Target, the pyrroloquinoline quinone biosynthesis peptide chaperone PqqD from Bacillaceae: MGWVVWILTNCFPKLAQKGRLKFDKVREKHLLLLPEKVVVLNDTAASILAFCDGNESIHTITEKMRSSLDSEKLPDFEIMKADITTFILKMVDEGWVVMQDARVKEL

Starting binder, a 117-residue nanobody (VHH): EVQLVESGGGLVQPGGSLTLSCAASGFTISGYTLAWYRQAPGKKRELVAFITPDGVTNYMDSVKGRFTISRDNAKNSVYLQMNSLRAEDTAVYYCAAIRFVAIDSSWGQGTLVTVSS

Here is the predicted structure of the unmutated complex.
């Protein structure tokens, strides 16, 4: 419980250097381009990864997602934040996102 | 066919208890955040509680300590144990399965809970 709150306010996800986001105009698909594979992303996943710039906490990413989407169709803020957290941690497990700890950045 | 079916609603006296159940079919709940919402007549639907795939729970303030959400992935079900019920808990209760990032949500039809003398 405490570590989830700490991650949400003290760590800053960043798309890994080896990955690049691209929109394929022909297929109308968002892609994550990696050295050994291409991952097709839906619009929501692509938007979250575009905010993973090393400067936004997960809490802030959630706020920005809500600002950019139709609020009448959005789940409650806390559900949205929990699901975005799960997605980002999965991306970290794959090596596609790096979490920067604020304490490490100050070295 | 993707379905969520709530059960366990009914009439109960103040201070009583009910267990709501929600059974999913057509998909597995294991990757979903599961939520209970409620809507009283003339009021906005409100989030009551949710439980993440990893088991992290969250409750609205007025039900903390009285309600407990749980999930059983093997039975493909989510539950809401409601204790110390009050008149203000009277509402239709809805189960939802949500994966925001996957753009995937499903809702049940609701089960009525009436708390009355």
């Amino acid at each position: 419980m405490g570590w989830v709150v700490w991650i949400l306010t003290n760590c800053f996800p960043k798309l890994a250097q080896k990955g690049r986001l691209k929109f394929d105009k022909v297929r109308e698909k968002h892609l994550l381009l990696l050295p050994e594979k291409v991952v097709v992303l839906n619009d929501t996943a692509a938007s979250i990864l575009a905010f993973c710039d090393g400067n936004e906490s997960i809490h802030t990413i959630t706020e920005k997602m809500r600002s950019s989407l139709d609020s009448e169709k959005l789940p409650d803020f806390e559900i949205m934040k929990a699901d975005i957290t799960t997605f980002i941690l999965k991306m970290v497990d794959e090596g596609w996102v790096v979490m920067q700890d604020a304490r490490v950045k100050e070295l | 066919e993707v379905q969520l079916v709530e059960s366990g609603g009914g009439l109960v006296q103040p201070g009583g208890s009910l267990t709501l159940s929600c059974a999913a079919s057509g998909f597995t709940i294991s990757g979903y955040t599961l939520a209970w919402y409620r809507q009283a007549p003339g009021k906005k639907r409100e989030l009551v509680a949710f439980i993440t795939p990893d088991g992290v729970t969250n409750y609205m303030d007025s039900v903390k300590g009285r309600f407990t959400i749980s999930r059983d992935n093997a039975k493909n079900s989510v539950y809401l144990q409601m204790n110390s019920l009050r008149a203000e808990d009277t509402a239709v209760y809805y189960c939802a399965a949500i994966r925001f990032v996957a753009i995937d949500s499903s809702w049940g039809q609701g089960t009525l809970v009436t708390v009355s003398s």

The site is largely helical, with loops contributing around target N42 and from target L69 to D76. From the binder's CDR3, F100 and V101 reach a mostly nonpolar patch beside target D83. Binder framework residues Y37 and L47, together with F50 of CDR2, cover the target stretch from D76 to A82. Numbering is sequential along each chain and follows no antibody scheme.

All structures and binding effects here come from computation rather than measurement. Each step edits the baseline, meaning the best design so far, and is compared with it.

## Step 1: T52→N

The binder is changed by T52→N in CDR2, where the threonine grazes target A82. What follows is a predicted impairment of binding, so the baseline stays. The asparagine brushes target T86 instead. Both contacts are marginal and do not explain the loss.

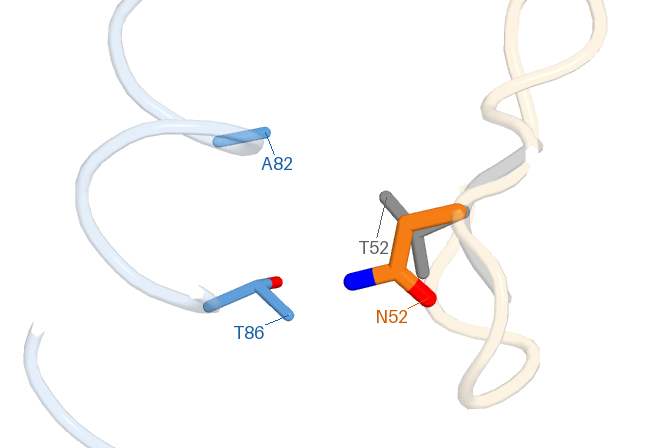
Binder edit T52→N near target A82 and T86, with the old side chain in gray, the new one in orange and target residues in blue. Dashes in these pictures mark polar contacts in a single prediction; some don't hold up in repeat predictions, and the text doesn't count them.

## Step 2: F50→K and F100→L

Two binder aromatics change together. F50, which becomes lysine, lies against target E78, I79 and A82. F100, which becomes leucine, nestles among target T44, M65, L69, P75, M80, D83 and I84, and its backbone hydrogen-bonds to D83. The computed verdict is strongly destabilizing for binding, and neither edit is kept.

The variant cannot be placed reliably on the target. Losing broad aromatic surfaces is a plausible cause, though the cost cannot be divided between the edits.

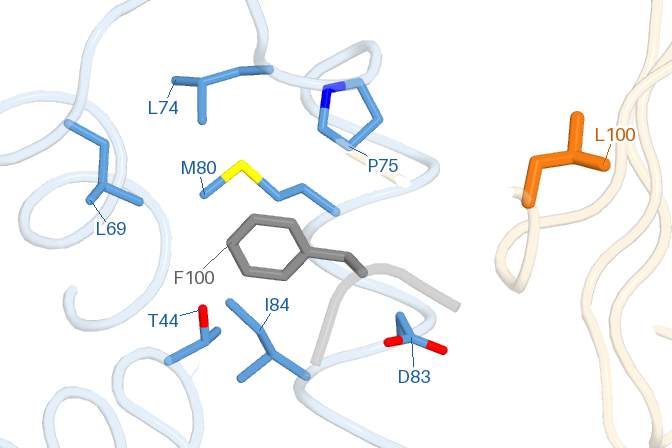
Binder edit F100→L, with the variant laid onto the earlier design's pose, among target T44, L69, L74, P75, M80, D83 and I84.

## Step 3: F100→N

Binder F100 now changes alone, within the pocket that includes target M65, L69, M80 and I84. Swapping in asparagine is expected to leave a far weaker binder, and the baseline keeps F100. No dependable bound arrangement emerges. A small polar amide probably cannot fill the space the ring occupies, and would give up water for mostly nonpolar neighbors.

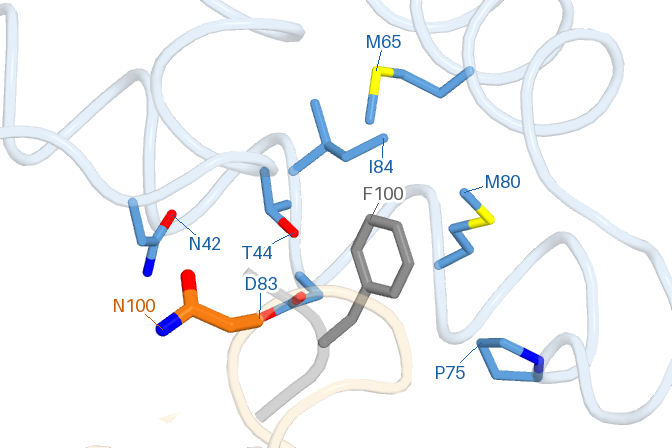
Binder edit F100→N with target N42, T44, M65, P75, M80, D83 and I84.

## Step 4: D54→L

D54→L replaces a CDR2 aspartate that has no consistent contact with the target. This edit in the binder is predicted to strengthen binding, and it enters the baseline. The leucine lightly touches target L89. A little nonpolar contact may help, as may removing a negative charge near an acidic site, but so faint a contact leaves the cause uncertain.

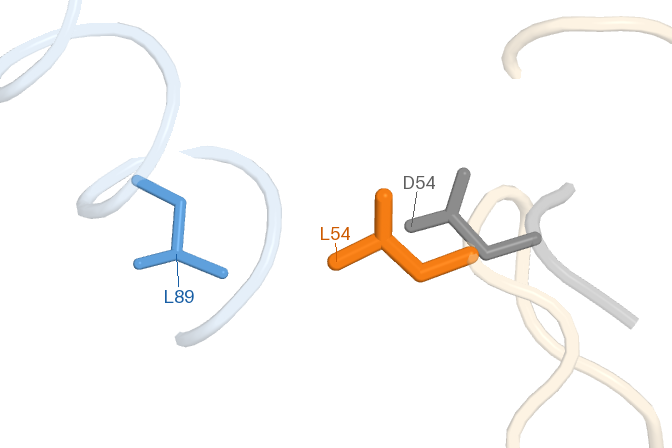
Binder edit D54→L with target L89.

## Step 5: G55→I

Next door in CDR2, binder G55 also has no lasting partner on the target. G55→I probably makes little difference to modelled binding, and the glycine stays. The isoleucine finds no steady contact either, which suggests that added nonpolar bulk is of little use out of the target's reach.

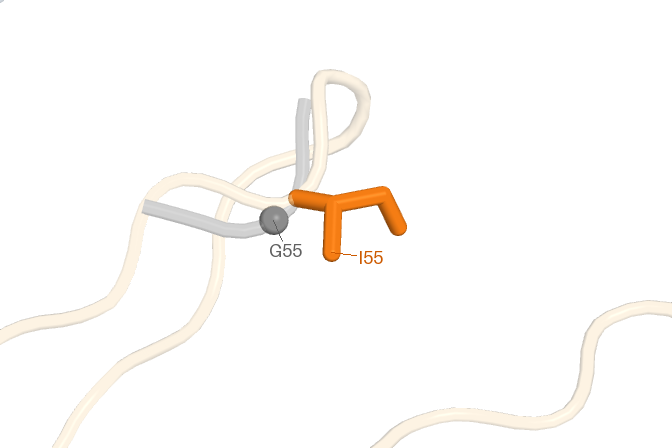
Binder edit G55→I, with no target residue close enough to be drawn.

## Step 6: V101→I and I103→R

The binder's CDR3 is changed by V101→I and I103→R. V101 sits against target A45, I48, D83, I84 and F87, with backbone hydrogen bonds to target N42 and D83. Binder I103 only skims target N42 and T44 in this baseline. The predicted result is enhanced binding, and both edits carry forward.

Binder I101 keeps the backbone bonds, while its packing narrows to target F87. Binder R103 grazes target T44, L69 and L74. Isoleucine may suit the aromatic face of F87, and arginine may complement the site's acidity, but neither edit can be credited separately.

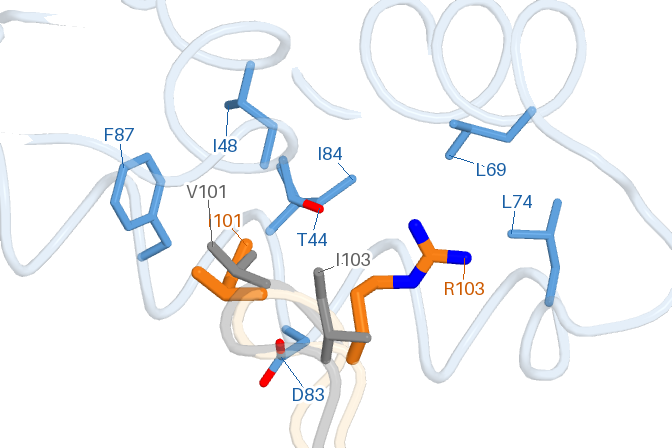
Binder edits V101→I and I103→R with target T44, I48, L69, L74, D83, I84 and F87.

## Step 7: A102→Q

The edit is A102→Q, at a binder CDR3 residue in faint contact with target N42. The modelled verdict is stabilizing for binding, and Q102 joins the baseline.

The glutamine touches target N42 just as faintly. Elsewhere, target D83 gains a hydrogen bond from binder T33 in CDR1 and loses the one from the backbone of binder I101. The benefit may therefore be indirect, through a small shift in how the loops sit.

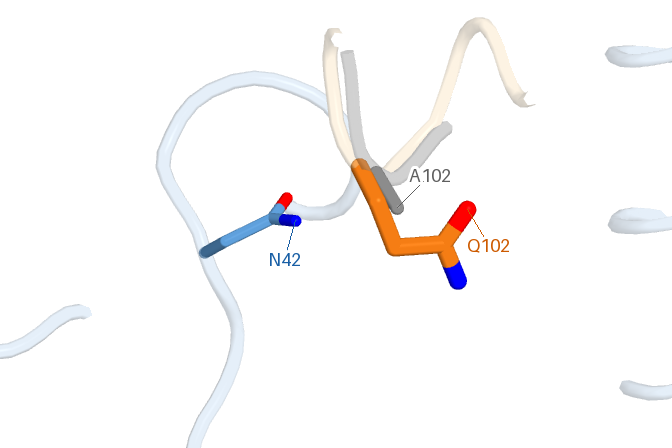
Binder edit A102→Q with target N42.

## Step 8: N58→K

Binder N58, in CDR2, just reaches target E78. Swapping in lysine is predicted to leave an about equally good binder, so the baseline is unchanged. The lysine rests against E78 and forms a salt bridge with it. The attraction may do no more than repay the cost of shedding water and fixing a flexible side chain.

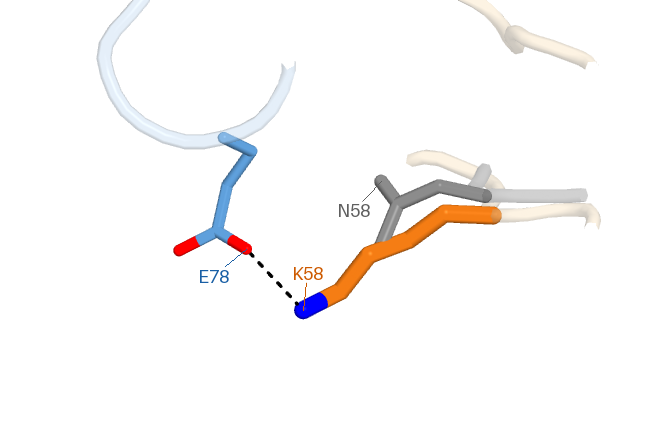
Binder edit N58→K with target E78.

## Step 9: I98→T

I98→T alters a CDR3 residue that lies against target P75 and I79. This edit in the binder leaves computed binding about as it is, and is not adopted. Threonine keeps the same partners. It is β-branched like isoleucine, which may be enough to preserve the fit despite its smaller size and hydroxyl group.

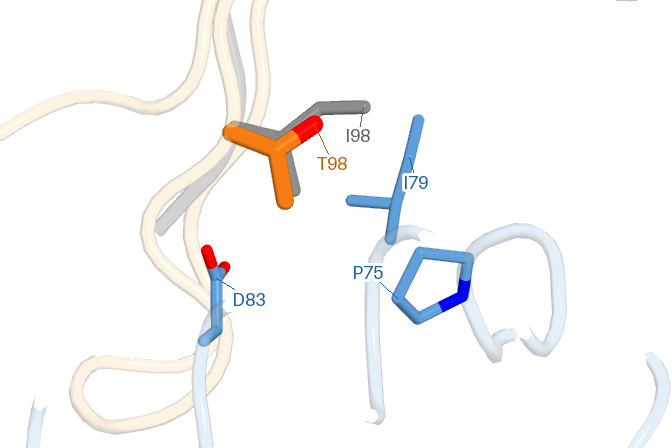
Binder edit I98→T with target P75, I79 and D83.

## Step 10: I101→D and Q102→N

Binder I101 leans on target F87 and bonds through its backbone to target N42, which binder Q102 also brushes. Together, I101→D and Q102→N are expected to impair binding severely, and both are dropped.

Binder D101 keeps the backbone bond but loses the packing on target F87, while binder N102 still brushes target N42. The aspartate is the likelier culprit, since it brings a negative charge to a nonpolar patch beside target D83, but the paired edit does not isolate it.

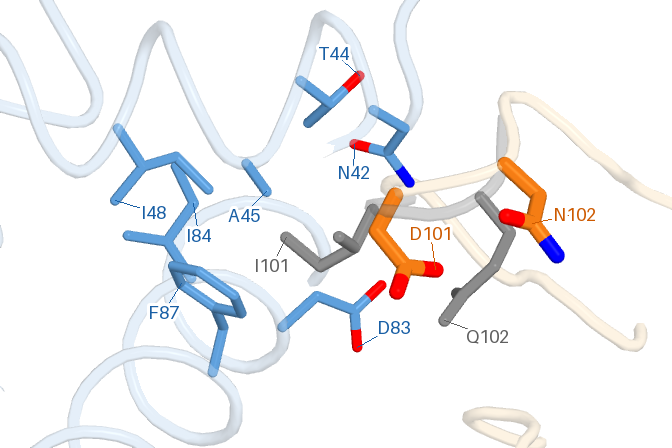
Binder edits I101→D and Q102→N with target N42, T44, A45, I48, D83, I84 and F87.

## Step 11: R103→Y

The binder is changed by R103→Y, where the arginine now rests against target T44. What follows for predicted binding is impairment, and R103 stays.

The tyrosine packs against target T44 and hydrogen-bonds to it, and binder I101 reaches T44 too. However, binder I98 loses target P75, and binder F100 loses target M65. The local gains seem to come at the expense of packing along the rest of CDR3, and the lost positive charge may also matter.

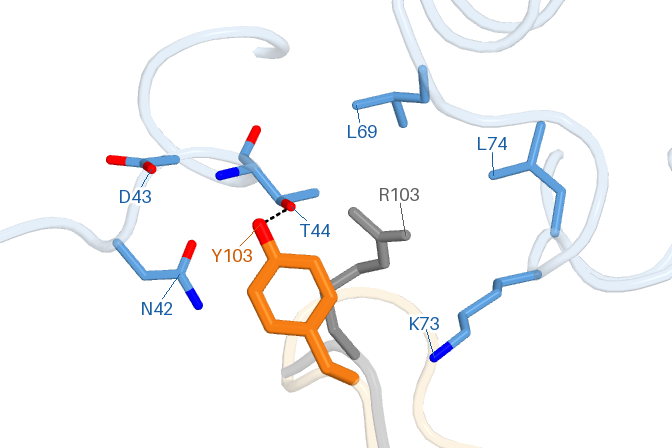
Binder edit R103→Y with target N42, D43, T44, L69, K73 and L74.

## Step 12: R103→H

R103→H puts a smaller ring in place of the same binder arginine, which lies on target T44. The predicted verdict is destabilizing for binding, and the baseline holds.

Histidine trades the packing on target T44 for a hydrogen bond, and binder I101 picks up target A45. Again binder I98 parts from target P75, and binder F100 from target M65. The repeat suggests that a ring bonding to T44 shifts the loop unfavorably.

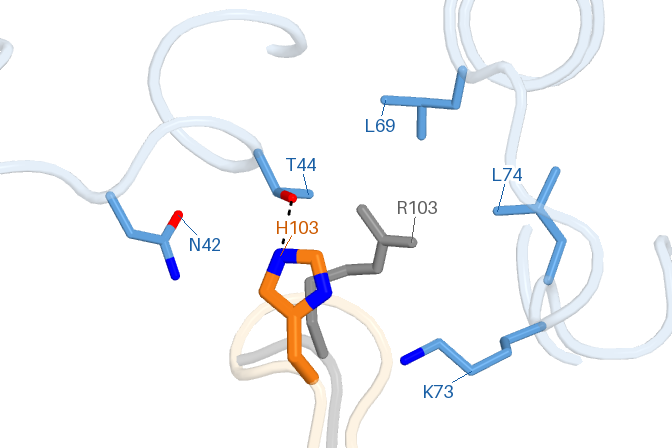
Binder edit R103→H with target N42, T44, L69, K73 and L74.

## Step 13: F50→R and I98→F

Binder F50 covers target E78, I79 and A82, while binder I98 meets target P75 and I79. Swapping in arginine at 50 and phenylalanine at 98 gives a much weaker binder in the prediction, so neither is retained.

Both new residues keep those partners. Target E78 also gains a salt bridge with binder R50 and packing from binder N58, so the contacts do not account for the loss. Burying a charge over target I79 or crowding at binder position 98 could each contribute.

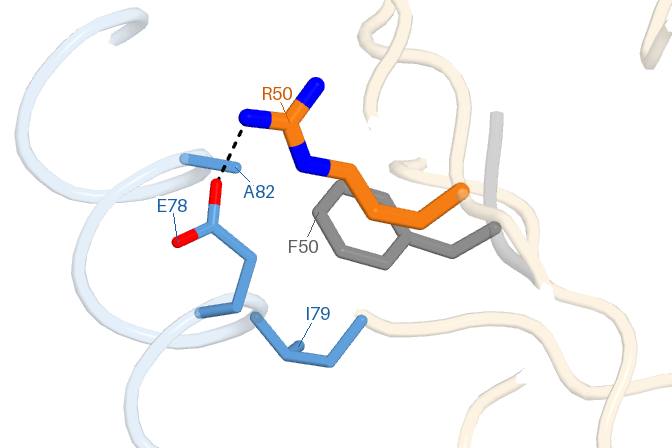
Binder edit F50→R with target E78, I79 and A82.

## Step 14: I101→R

I101→R replaces the isoleucine that contacts target F87 and makes a backbone bond to target N42. This edit in the binder is computed to weaken binding greatly, and I101 remains.

The arginine lies against target T44, I48, D83 and F87, keeps the bond to N42, and adds a salt bridge and a backbone bond to D83. It also comes close to the like charge of target K90, and binder F100 loses its backbone bond to target D83. Repulsion, that lost bond and a charge in nonpolar surroundings probably outweigh the added contacts.

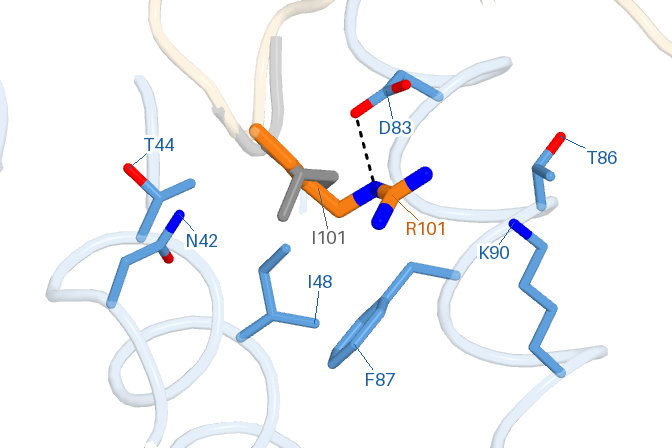
Binder edit I101→R with target N42, T44, I48, D83, T86, F87 and K90.

## Step 15: Q102→E

Binder Q102 makes only glancing contact with target N42. By prediction, Q102→E makes no real difference to binding, and the baseline keeps glutamine. Glutamate has the same light contact. The two are nearly identical in shape, so their length may matter more here than their charge.

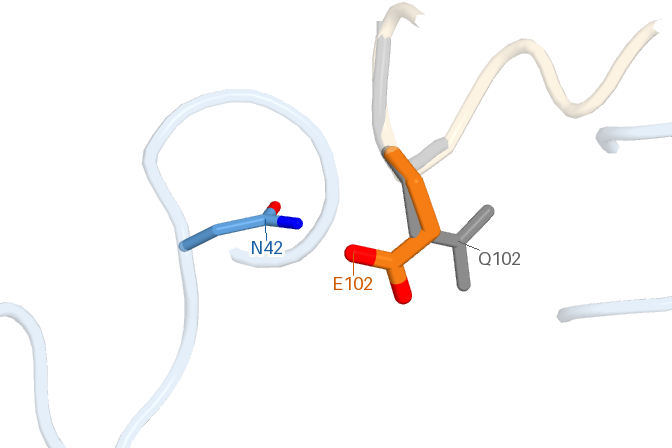
Binder edit Q102→E with target N42.

## Step 16: T33→D

The binder is changed by T33→D in CDR1, where the threonine hydrogen-bonds to target D83. A large impairment of modelled binding follows, and the edit is discarded. The variant has no trustworthy placement on the target. The likely reason is that a hydroxyl able to donate a bond to D83 becomes a carboxylate that repels it.

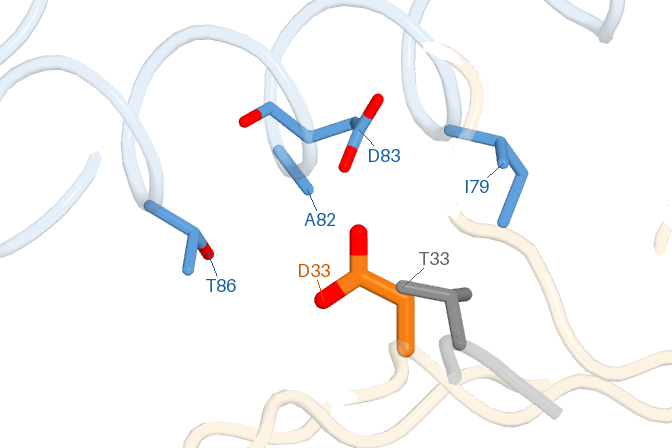
Binder edit T33→D with target I79, A82, D83 and T86.

## Step 17: R103→L

R103→L exchanges the binder arginine lying against target T44 for a shorter, nonpolar side chain. The computed verdict is destabilizing for binding, so arginine is kept. Leucine only grazes T44. Since tyrosine and histidine also fall short, arginine's long flexible reach, its positive charge or both appear to be useful.

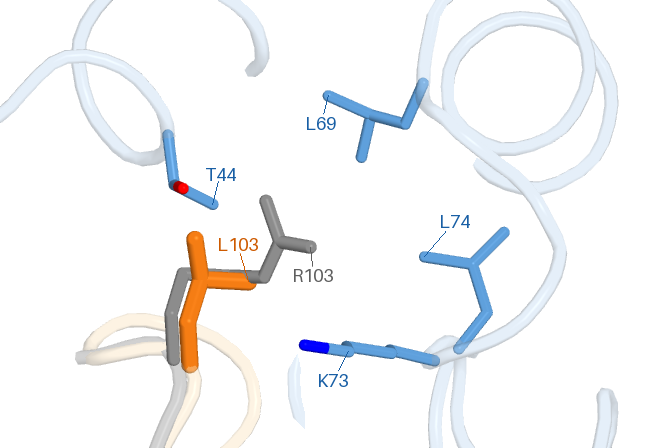
Binder edit R103→L with target T44, L69, K73 and L74.

## The resulting design

Best design overall: EVQLVESGGGLVQPGGSLTLSCAASGFTISGYTLAWYRQAPGKKRELVAFITPLGVTNYMDSVKGRFTISRDNAKNSVYLQMNSLRAEDTAVYYCAAIRFIQRDSSWGQGTLVTVSS

It carries D54→L, V101→I, A102→Q and I103→R. It is predicted to bind far better than the starting nanobody, and its interface is modelled with confidence.

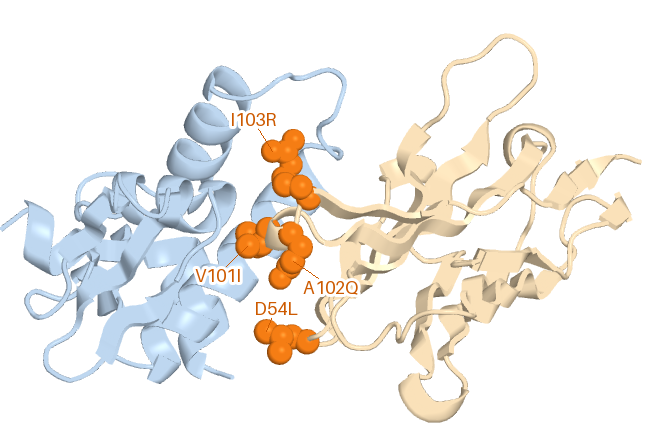
The whole final complex, with the target in pale blue, the binder in pale orange and the side chains that differ from the start as orange spheres.

## What this target wants

The predictions favor a CDR3 anchored by phenylalanine at binder position 100, with its ring among target M65, L69, P75, M80 and I84 and its backbone bonded to target D83. Beside it, they favor a branched nonpolar residue at binder 101 against target F87, glutamine or glutamate at binder 102, and arginine at binder 103 along target T44. Binder T33 supplies a neutral hydrogen-bond donor to target D83, and leucine is preferred to aspartate at the peripheral binder position 54.

Binder Y37, L47, F50 and I98 carry the rest of the interface, over target P75 to A82. Y37 and L47 are untested, and position 98 tolerates threonine. F50 is replaced only in paired edits, both with large predicted losses, so keeping it aromatic is the cautious choice.

On the binder, the predictions argue against a small polar residue at 100, a charge at 101, an acid at 33, and tyrosine, histidine or leucine at 103. They do not reward a new salt bridge or hydrogen bond for its own sake, especially when it comes with a loss of the contacts that hold binder F100 in place.